Engineer: The target is the Leptospirillum UPF0235 protein Y981_03745: MSKPSEPFSSEGRVRIRVRPGKKKDVLLLSGEEFSADLSAPAREGAANDRLLRNLSYWLAWPVSNIRIEKGESSRLKTIAIRGMTGEEVRKRLLACVQDSSNKD

The starting nanobody is: QVQLQESGGGLVQAGGSLRLSCTTSGFTFSSKQSSWFRQAPGEEREFVGAITWSIGSTDYADSVKGRFTISRDNAKNTFYLQMNSLKTEDTAVYYCAKSSYVVLDLEESDADYWGQGTQVTVSS

The predicted pose of the binder on its target:
């Protein structure tokens, strides 16, 4: 018997390119690609922990419902968010993207 | 010209409550993050808490978690700091601030605009 889908819950996904060793934690968008500058060192565990903490803040969502699904050792990561649709995930992230008017 | 003005400060007994307001006036202003800082005499200005404009996500300094709550009324260009269970250690000048971007672990240098400050004095 196949596992039933959960009709009253959702798990959204987003891909984010991580750029560790930066001065500030900043969410950026280039074309359709999200990237995250992180102030954490390049060490995998430190950058991953910082990313999840920022995602919790950007999404206003409990960190326990946010996980790295793919790319734990890679700069390009797939993030799964329990209880939020992919459409809502994208909407909330777009609201936090650094405004390009603050550049040059 | 963008201006921020705090209000609601004053003298309160320990265990009491105060609500601070910060109202923006001036030119059309878009801010992604609003925050509160405080400064006791002889100390550096320290982060108290922040709220994001669109989503309403909040972050608080550990020293105030569970006692202070930030909220916003975007239609009135106003955000608030509700301070409950006040302690004498909370005595400080409280400043509101706004940032044009969202950042976790906000520092003083991340704020683009500042209010003039309002005194909160908590007596034992």
């Amino acid at each position: 018997m196949s596992k039933p889908s959960e009709p009253f819950s959702s798990e959204g996904r987003v891909r984010i390119r991580v750029r560790p060793g930066k001065k500030k934690d900043v969410l950026l968008l280039s074309g359709e690609e999200f990237s995250a500058d992180l102030s954490a060192p390049a060490r995998e565990g430190a950058a991953n922990d910082r990313l999840l903490r920022n995602l919790s803040y950007w999404l206003a969502w409990p960190v326990s419902n946010i996980r790295i699904e793919k790319g734990e050792s890679s700069r390009l990561k797939t993030i799964a968010i329990r209880g939020m649709t992919g459409e809502e995930v994208r909407k909330r992230l777009l609201a936090c993207v650094q405004d390009s008017s603050n550049k040059d | 010209q963008v201006q921020l003005q705090e209000s609601g400060g004053g003298l309160v007994q320990a265990g009491g409550s105060l609500r601070l307001s910060c109202t923006t006036s001036g030119f059309t202003f878009s801010s992604k993050q609003s925050s509160w800082f405080r400064q006791a005499p002889g100390e550096e200005r320290e982060f108290v808490g922040a709220i994001t404009w669109s989503i309403g996500s909040t972050d608080y300094a550990d020293s105030v978690k569970g006692r202070f709550t930030i909220s916003r009324d975007n239609a009135k260009n106003t955000f608030y700091l509700q301070m409950n269970s006040l302690k004498t250690e909370d005595t400080a000048v409280y400043y509101c601030a706004k940032s044009s971007y969202v950042v976790l672990d906000l520092e003083e240098s991340d704020a683009d605009y500042w209010g003039q400050g309002t005194q909160v004095t908590v007596s034992s």

How does it sit?

Analyst: All structures and binding effects here are computed, not measured. Numbering runs sequentially along each chain. Binder Q33, T52, S57, D59, V102 and L104 surround the target's helical Y57. Binder I55 rests on another helix, while CDR3 aspartates pair with target K24, R50 and R53.

Engineer: The first trial makes the binder substitutions S57→W, S100→T and L104→D. What happens?

Analyst: S57 touches target Y57 and A60, S100 has no steady partner, and L104 lies against target R53, N54 and Y57. The variant underperforms badly in silico, with no reliable placement. Bulk or charge beside Y57 may be responsible.

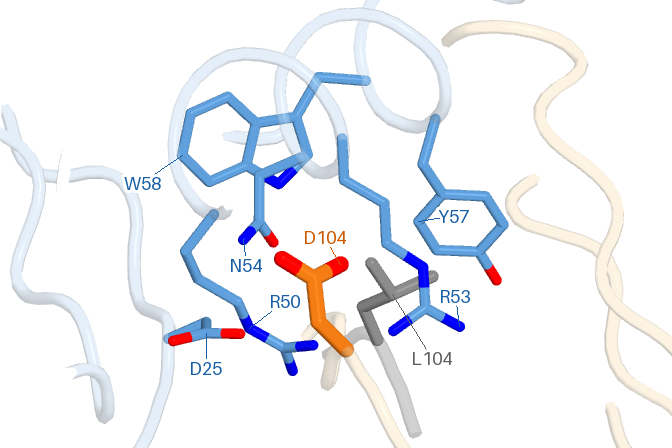
L104→D overlaid on the earlier pose near R53, N54 and Y57, with the old side chain gray, the new orange and target residues blue. Throughout, dashed lines are the polar contacts of just the one model drawn; a bond that most other predictions lack is treated as absent in the text.

Engineer: And Q33→A alone?

Analyst: Q33 hydrogen-bonds to target Y57. Alanine underperforms in silico. It makes no lasting contact, suggesting that bond is useful.

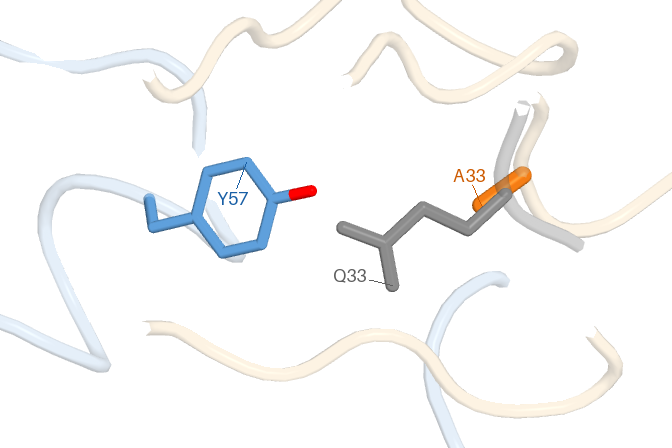
Q33→A beside target Y57.

Engineer: What about Q33→L, S100→R, D105→F and D110→S?

Analyst: Besides Q33's bond, this involves D105's salt bridges to target R50 and R53, and D110's to K24. It underperforms severely in silico and finds no convincing pose, plausibly because acids facing a basic surface are gone.

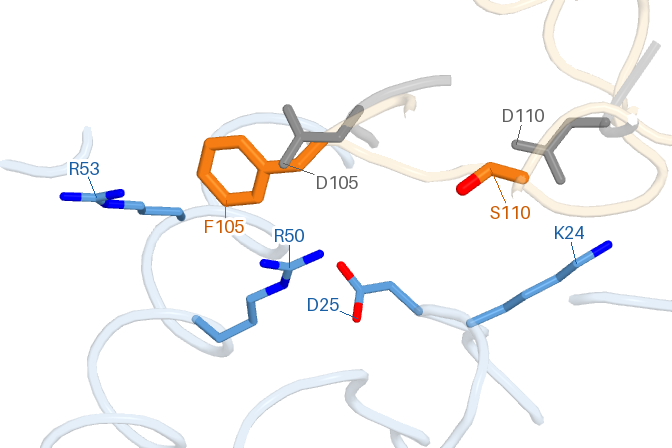
D105→F and D110→S with target K24, R50 and R53.

Engineer: How do S54→G, S57→P and D110→N fare?

Analyst: S54 grazes target A95, S57 bonds to Y57's backbone, and D110 pairs with K24. In silico, the set underperforms by far. Its placement is uncertain; altered CDR2 flexibility or lost charge could contribute.

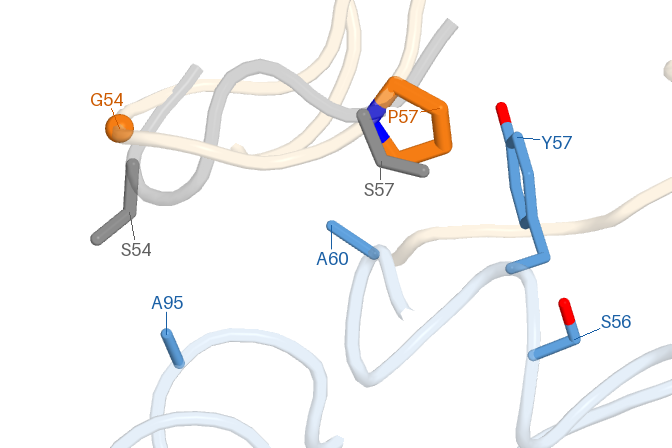
S57→P and S54→G with target Y57, A60 and A95.

Engineer: And K32→D, S54→F and S100→T?

Analyst: K32 and S54 only skim the target around A95, and S100 is unpartnered. This outperforms the start in silico and becomes the current lead. T100 hydrogen-bonds to target N102, and binder S31 gains bonds to the target backbone at A95 and C96. D32 and F54 merely graze A95, so the benefit may be partly indirect.

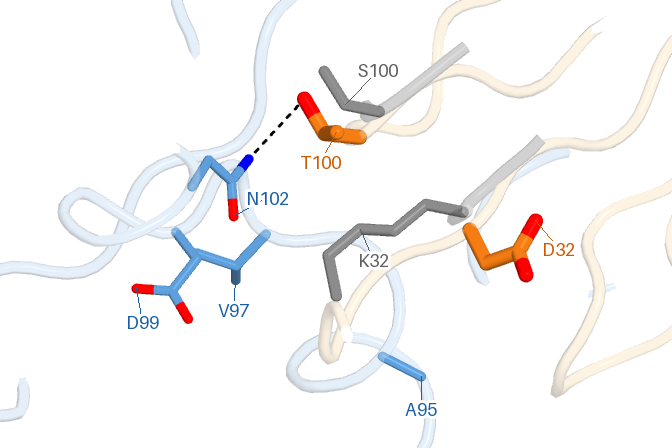
S100→T and K32→D with target A95, V97 and N102.

Engineer: What comes of F29→S, T52→V, I55→T and D105→E?

Analyst: On the target, F29 touches N102, T52 touches Y57, I55 meets R92 and A95, and D105 bridges R50 and R53. The combination outperforms in silico and is carried forward. V52 and E105 keep those partners, S29 brushes target D99, and T55 meets target A60 and R92. Binder F54 gains target K91 and R92, and S31 gains L94's backbone, suggesting a closer fit along that helix.

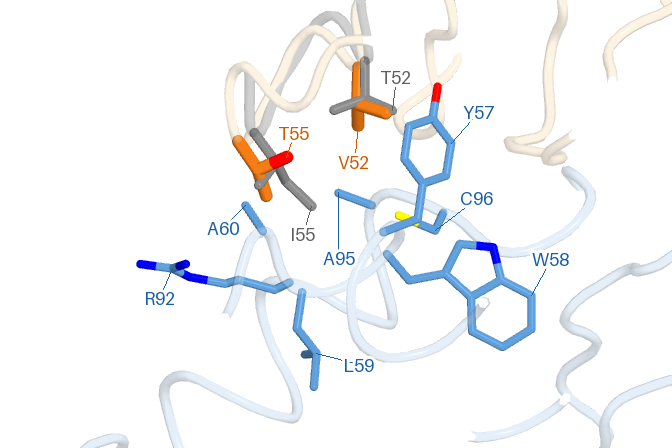
I55→T and T52→V with target Y57, A60 and R92.

Engineer: Then T55→V, T100→R and E105→D?

Analyst: T55 contacts target A60 and R92, T100 bonds to N102, and E105 bridges R50 and R53. The result greatly underperforms the current lead in silico. R100 pairs with target D99, but D105 loses R53, and binder F54 and S31 lose their latest contacts, which may outweigh that gain.

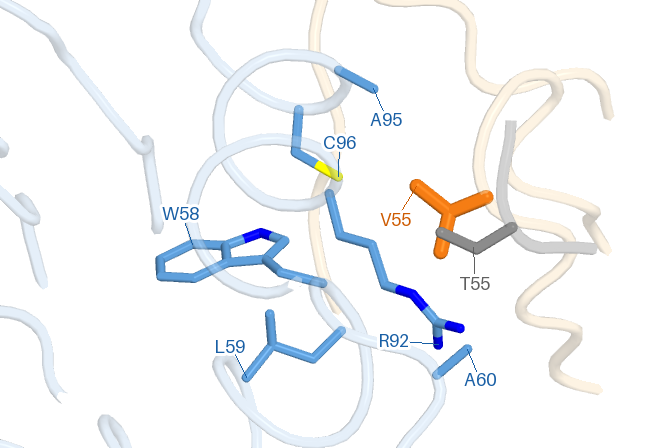
T55→V with target A60 and R92.

Engineer: What about S31→T, T55→F and E105→D?

Analyst: S31 bonds to the target backbone from L94 through V97; T55 and E105 sit as before. This underperforms heavily in silico. D105 keeps both bridges and F55 keeps target R92, but T31 disengages, perhaps because its extra methyl fits poorly.

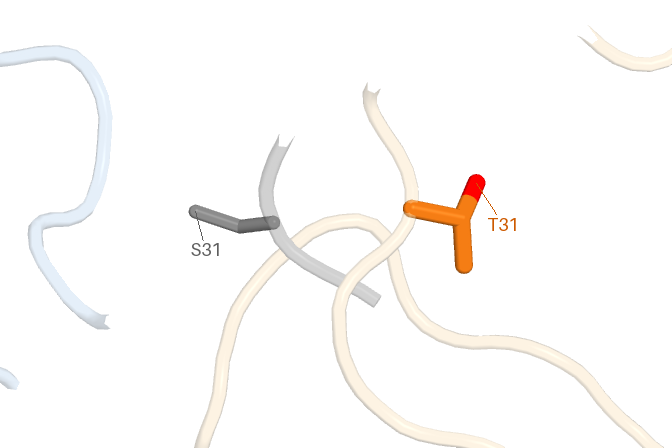
S31→T, with the old binder overlaid on the new pose and no target residue close enough to draw.

Engineer: And S29→Y, S31→L, L104→F and E107→W?

Analyst: S29 brushes target D99, S31 holds the backbone, L104 lies along Y57's helix, and E107 pairs with target K24. In silico it underperforms by a wide margin. No dependable pose emerges; four larger side chains may crowd the interface.

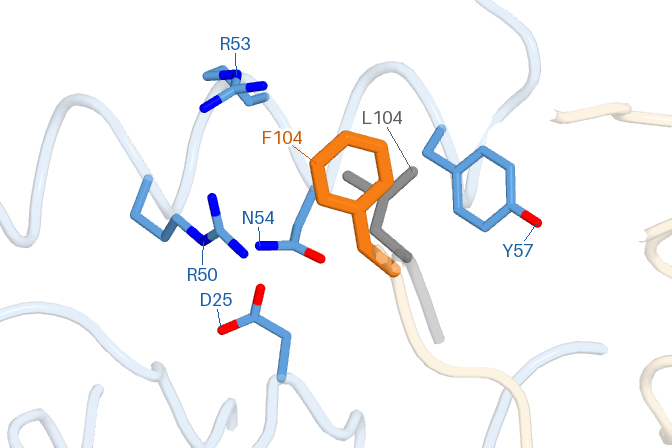
L104→F with target R53, N54 and Y57.

Engineer: What does S31→V do by itself?

Analyst: It removes the hydroxyl facing the target backbone, and underperforms in silico. Valine rests against target A95 and C96 without the hydrogen bonds, so nonpolar contact seems a poor replacement.

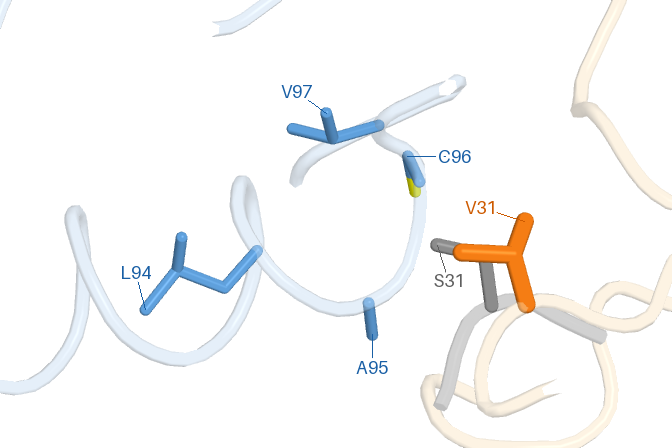
S31→V with target L94 through V97.

Engineer: And V103→P?

Analyst: V103 only grazes target K24, D25 and Y57. Proline underperforms sharply in silico, leaving the pose unresolved. Those light contacts don't explain it; proline may distort CDR3.

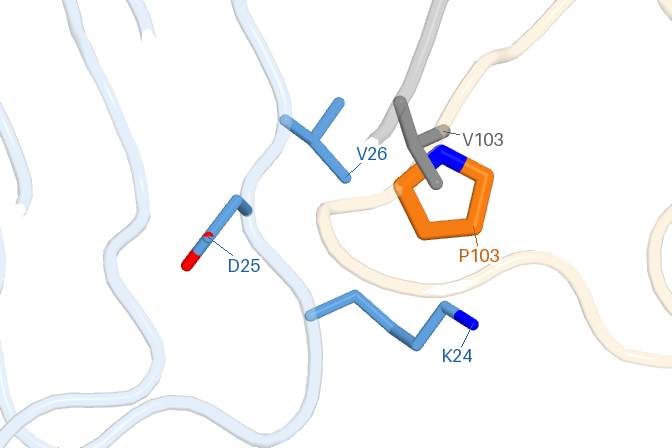
V103→P overlaid on the earlier pose near target K24, D25 and V26.

Engineer: How about V52→T, T55→I and T100→R?

Analyst: Their target partners are Y57 for V52, A60 and R92 for T55, and N102 for T100. The trio strongly underperforms in silico. T52 and I55 resume their starting contacts, R100 finds no partner, and binder S31 and V102 each lose a hydrogen bond, possibly loosening the fit.

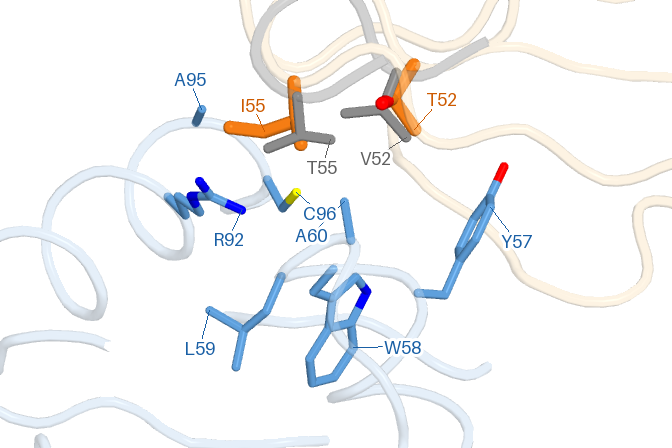
T55→I and V52→T with target Y57, R92 and A95.

Engineer: And the reversions D32→K, F54→S and T100→S?

Analyst: D32 skims target A95, F54 covers K91, R92 and A95, and T100 bonds to N102. Reverting underperforms greatly in silico. K32 and S100 lack partners, S54 makes only glancing contact, and binder S31 loses three backbone bonds, suggesting the replaced group helps position it.

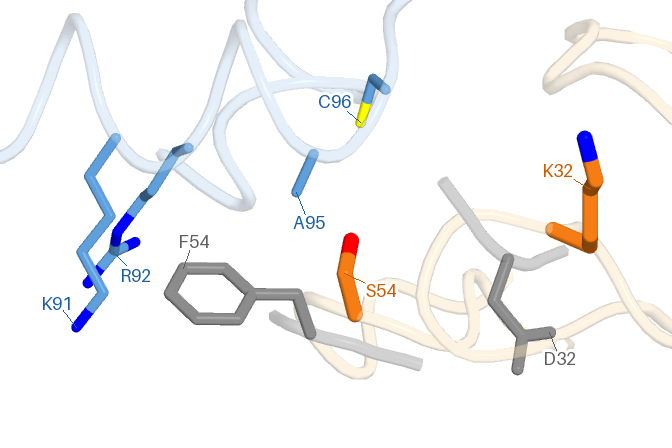
F54→S and D32→K with target K91, R92 and A95.

Engineer: What about D59→N?

Analyst: D59 leans on target Y57. Asparagine outperforms in silico, giving a new current lead. It keeps the packing and adds a hydrogen bond to Y57, although binder S57 releases that residue. A neutral amide may suit the tyrosine better than a charge.

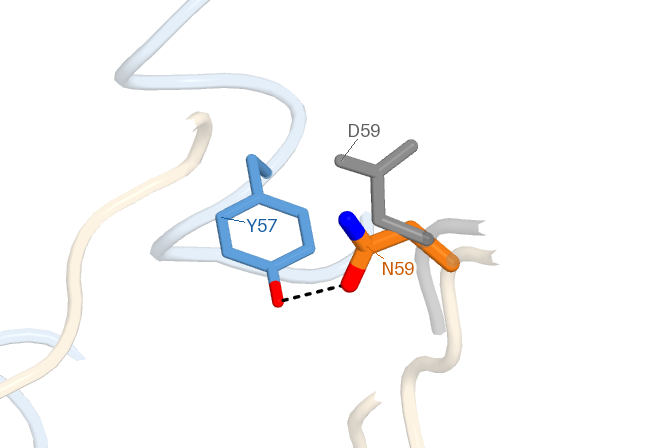
D59→N beside target Y57.

Engineer: Then S31→L, F54→A, Y101→V and E107→R?

Analyst: S31 and F54 hold the target around A95, Y101 touches target Q98, and E107 now just grazes K24. This trial underperforms severely in silico. V101 keeps Q98 and R107 brushes target K23, but L31 and binder T55 disengage and A54 hardly reaches A95, probably undoing that side of the interface.

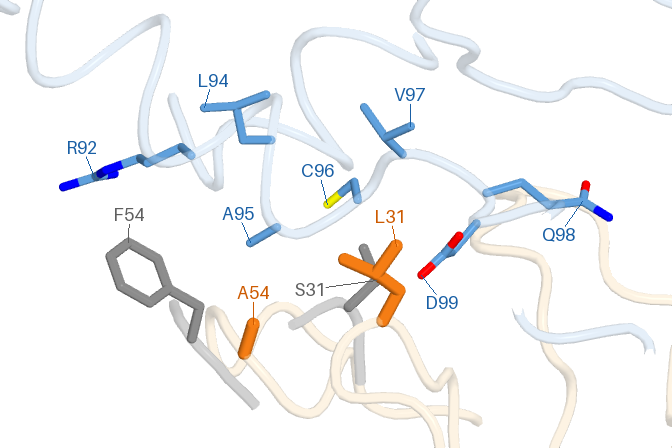
S31→L and F54→A with target R92, A95 and C96.

Engineer: And Y101→W?

Analyst: Y101 rests against target Q98. In silico, tryptophan underperforms by a large margin. It adds target K24 and V26, but binder S31 loses its bonds to L94 and C96. The larger ring may shift the binder.

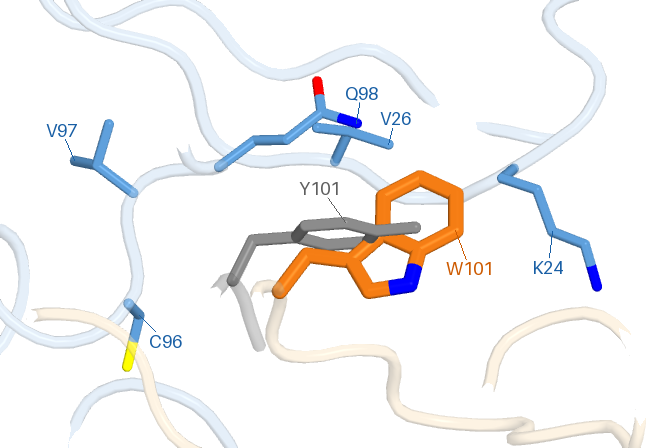
Y101→W with target K24, V26 and Q98.

Engineer: What does N59→S do?

Analyst: N59 touches and hydrogen-bonds to target Y57. Serine performs about equally in silico, so the current lead keeps N59. S59 scarcely reaches Y57, suggesting that removing aspartate's charge matters more than adding the bond.

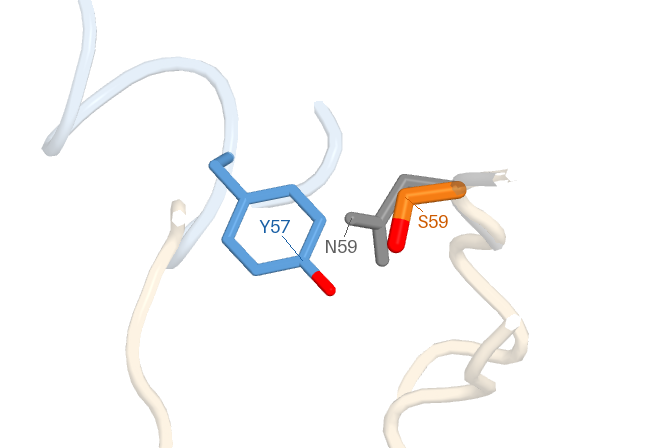
N59→S beside target Y57.

Engineer: And S31→L, F54→S and T55→V?

Analyst: All three contact the target stretch from K91 to V97, with T55 also on A60. The variant underperforms badly in silico and has no trustworthy pose, plausibly from losing hydrogen bonds and aromatic packing together.

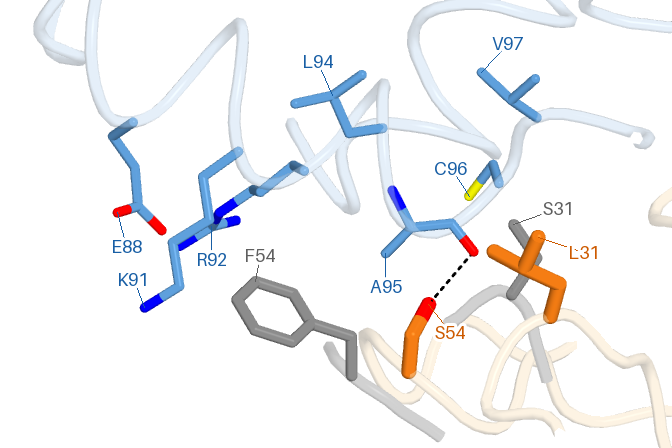
S31→L and F54→S with target K91, R92, A95 and C96.

Engineer: Which design comes out best?

Analyst: The one carrying F29→S, K32→D, T52→V, S54→F, I55→T, D59→N, S100→T and D105→E, which far outperforms the start in silico and has a confidently predicted interface: QVQLQESGGGLVQAGGSLRLSCTTSGFTSSSDQSSWFRQAPGEEREFVGAIVWFTGSTNYADSVKGRFTISRDNAKNTFYLQMNSLKTEDTAVYYCAKSTYVVLELEESDADYWGQGTQVTVSS

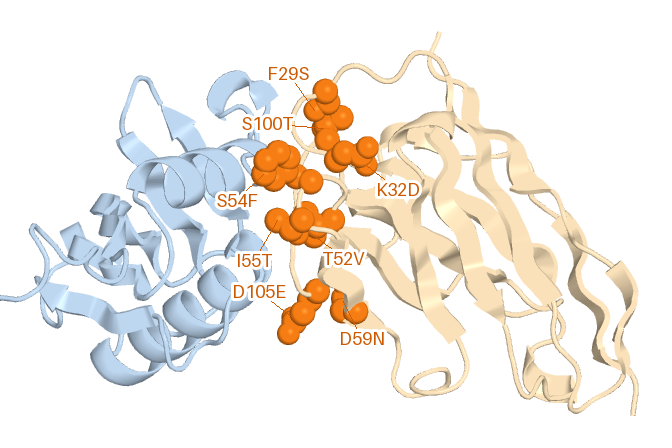
The final complex, with the target pale blue, the binder pale orange and side chains changed from the start as orange spheres.

Engineer: What does this target want from a binder?

Analyst: The predictions favor a small hydroxyl at binder position 31, bonding to the target backbone from L94 to V97. Around target Y57, they favor binder Q33's amide, a neutral polar residue at 59, and nonpolar V52, V102 and L104. Binder F54 and T55 cover the target's R92 region, while acidic E105 and D110 meet target R50, R53 and K24. Support for those nonpolar, T55 and acidic choices comes only from contacts and grouped substitutions. Single substitutions argue against valine at 31, alanine at 33, proline at 103 and tryptophan at 101, where extra contact comes at the expense of S31's predicted hydrogen bonds.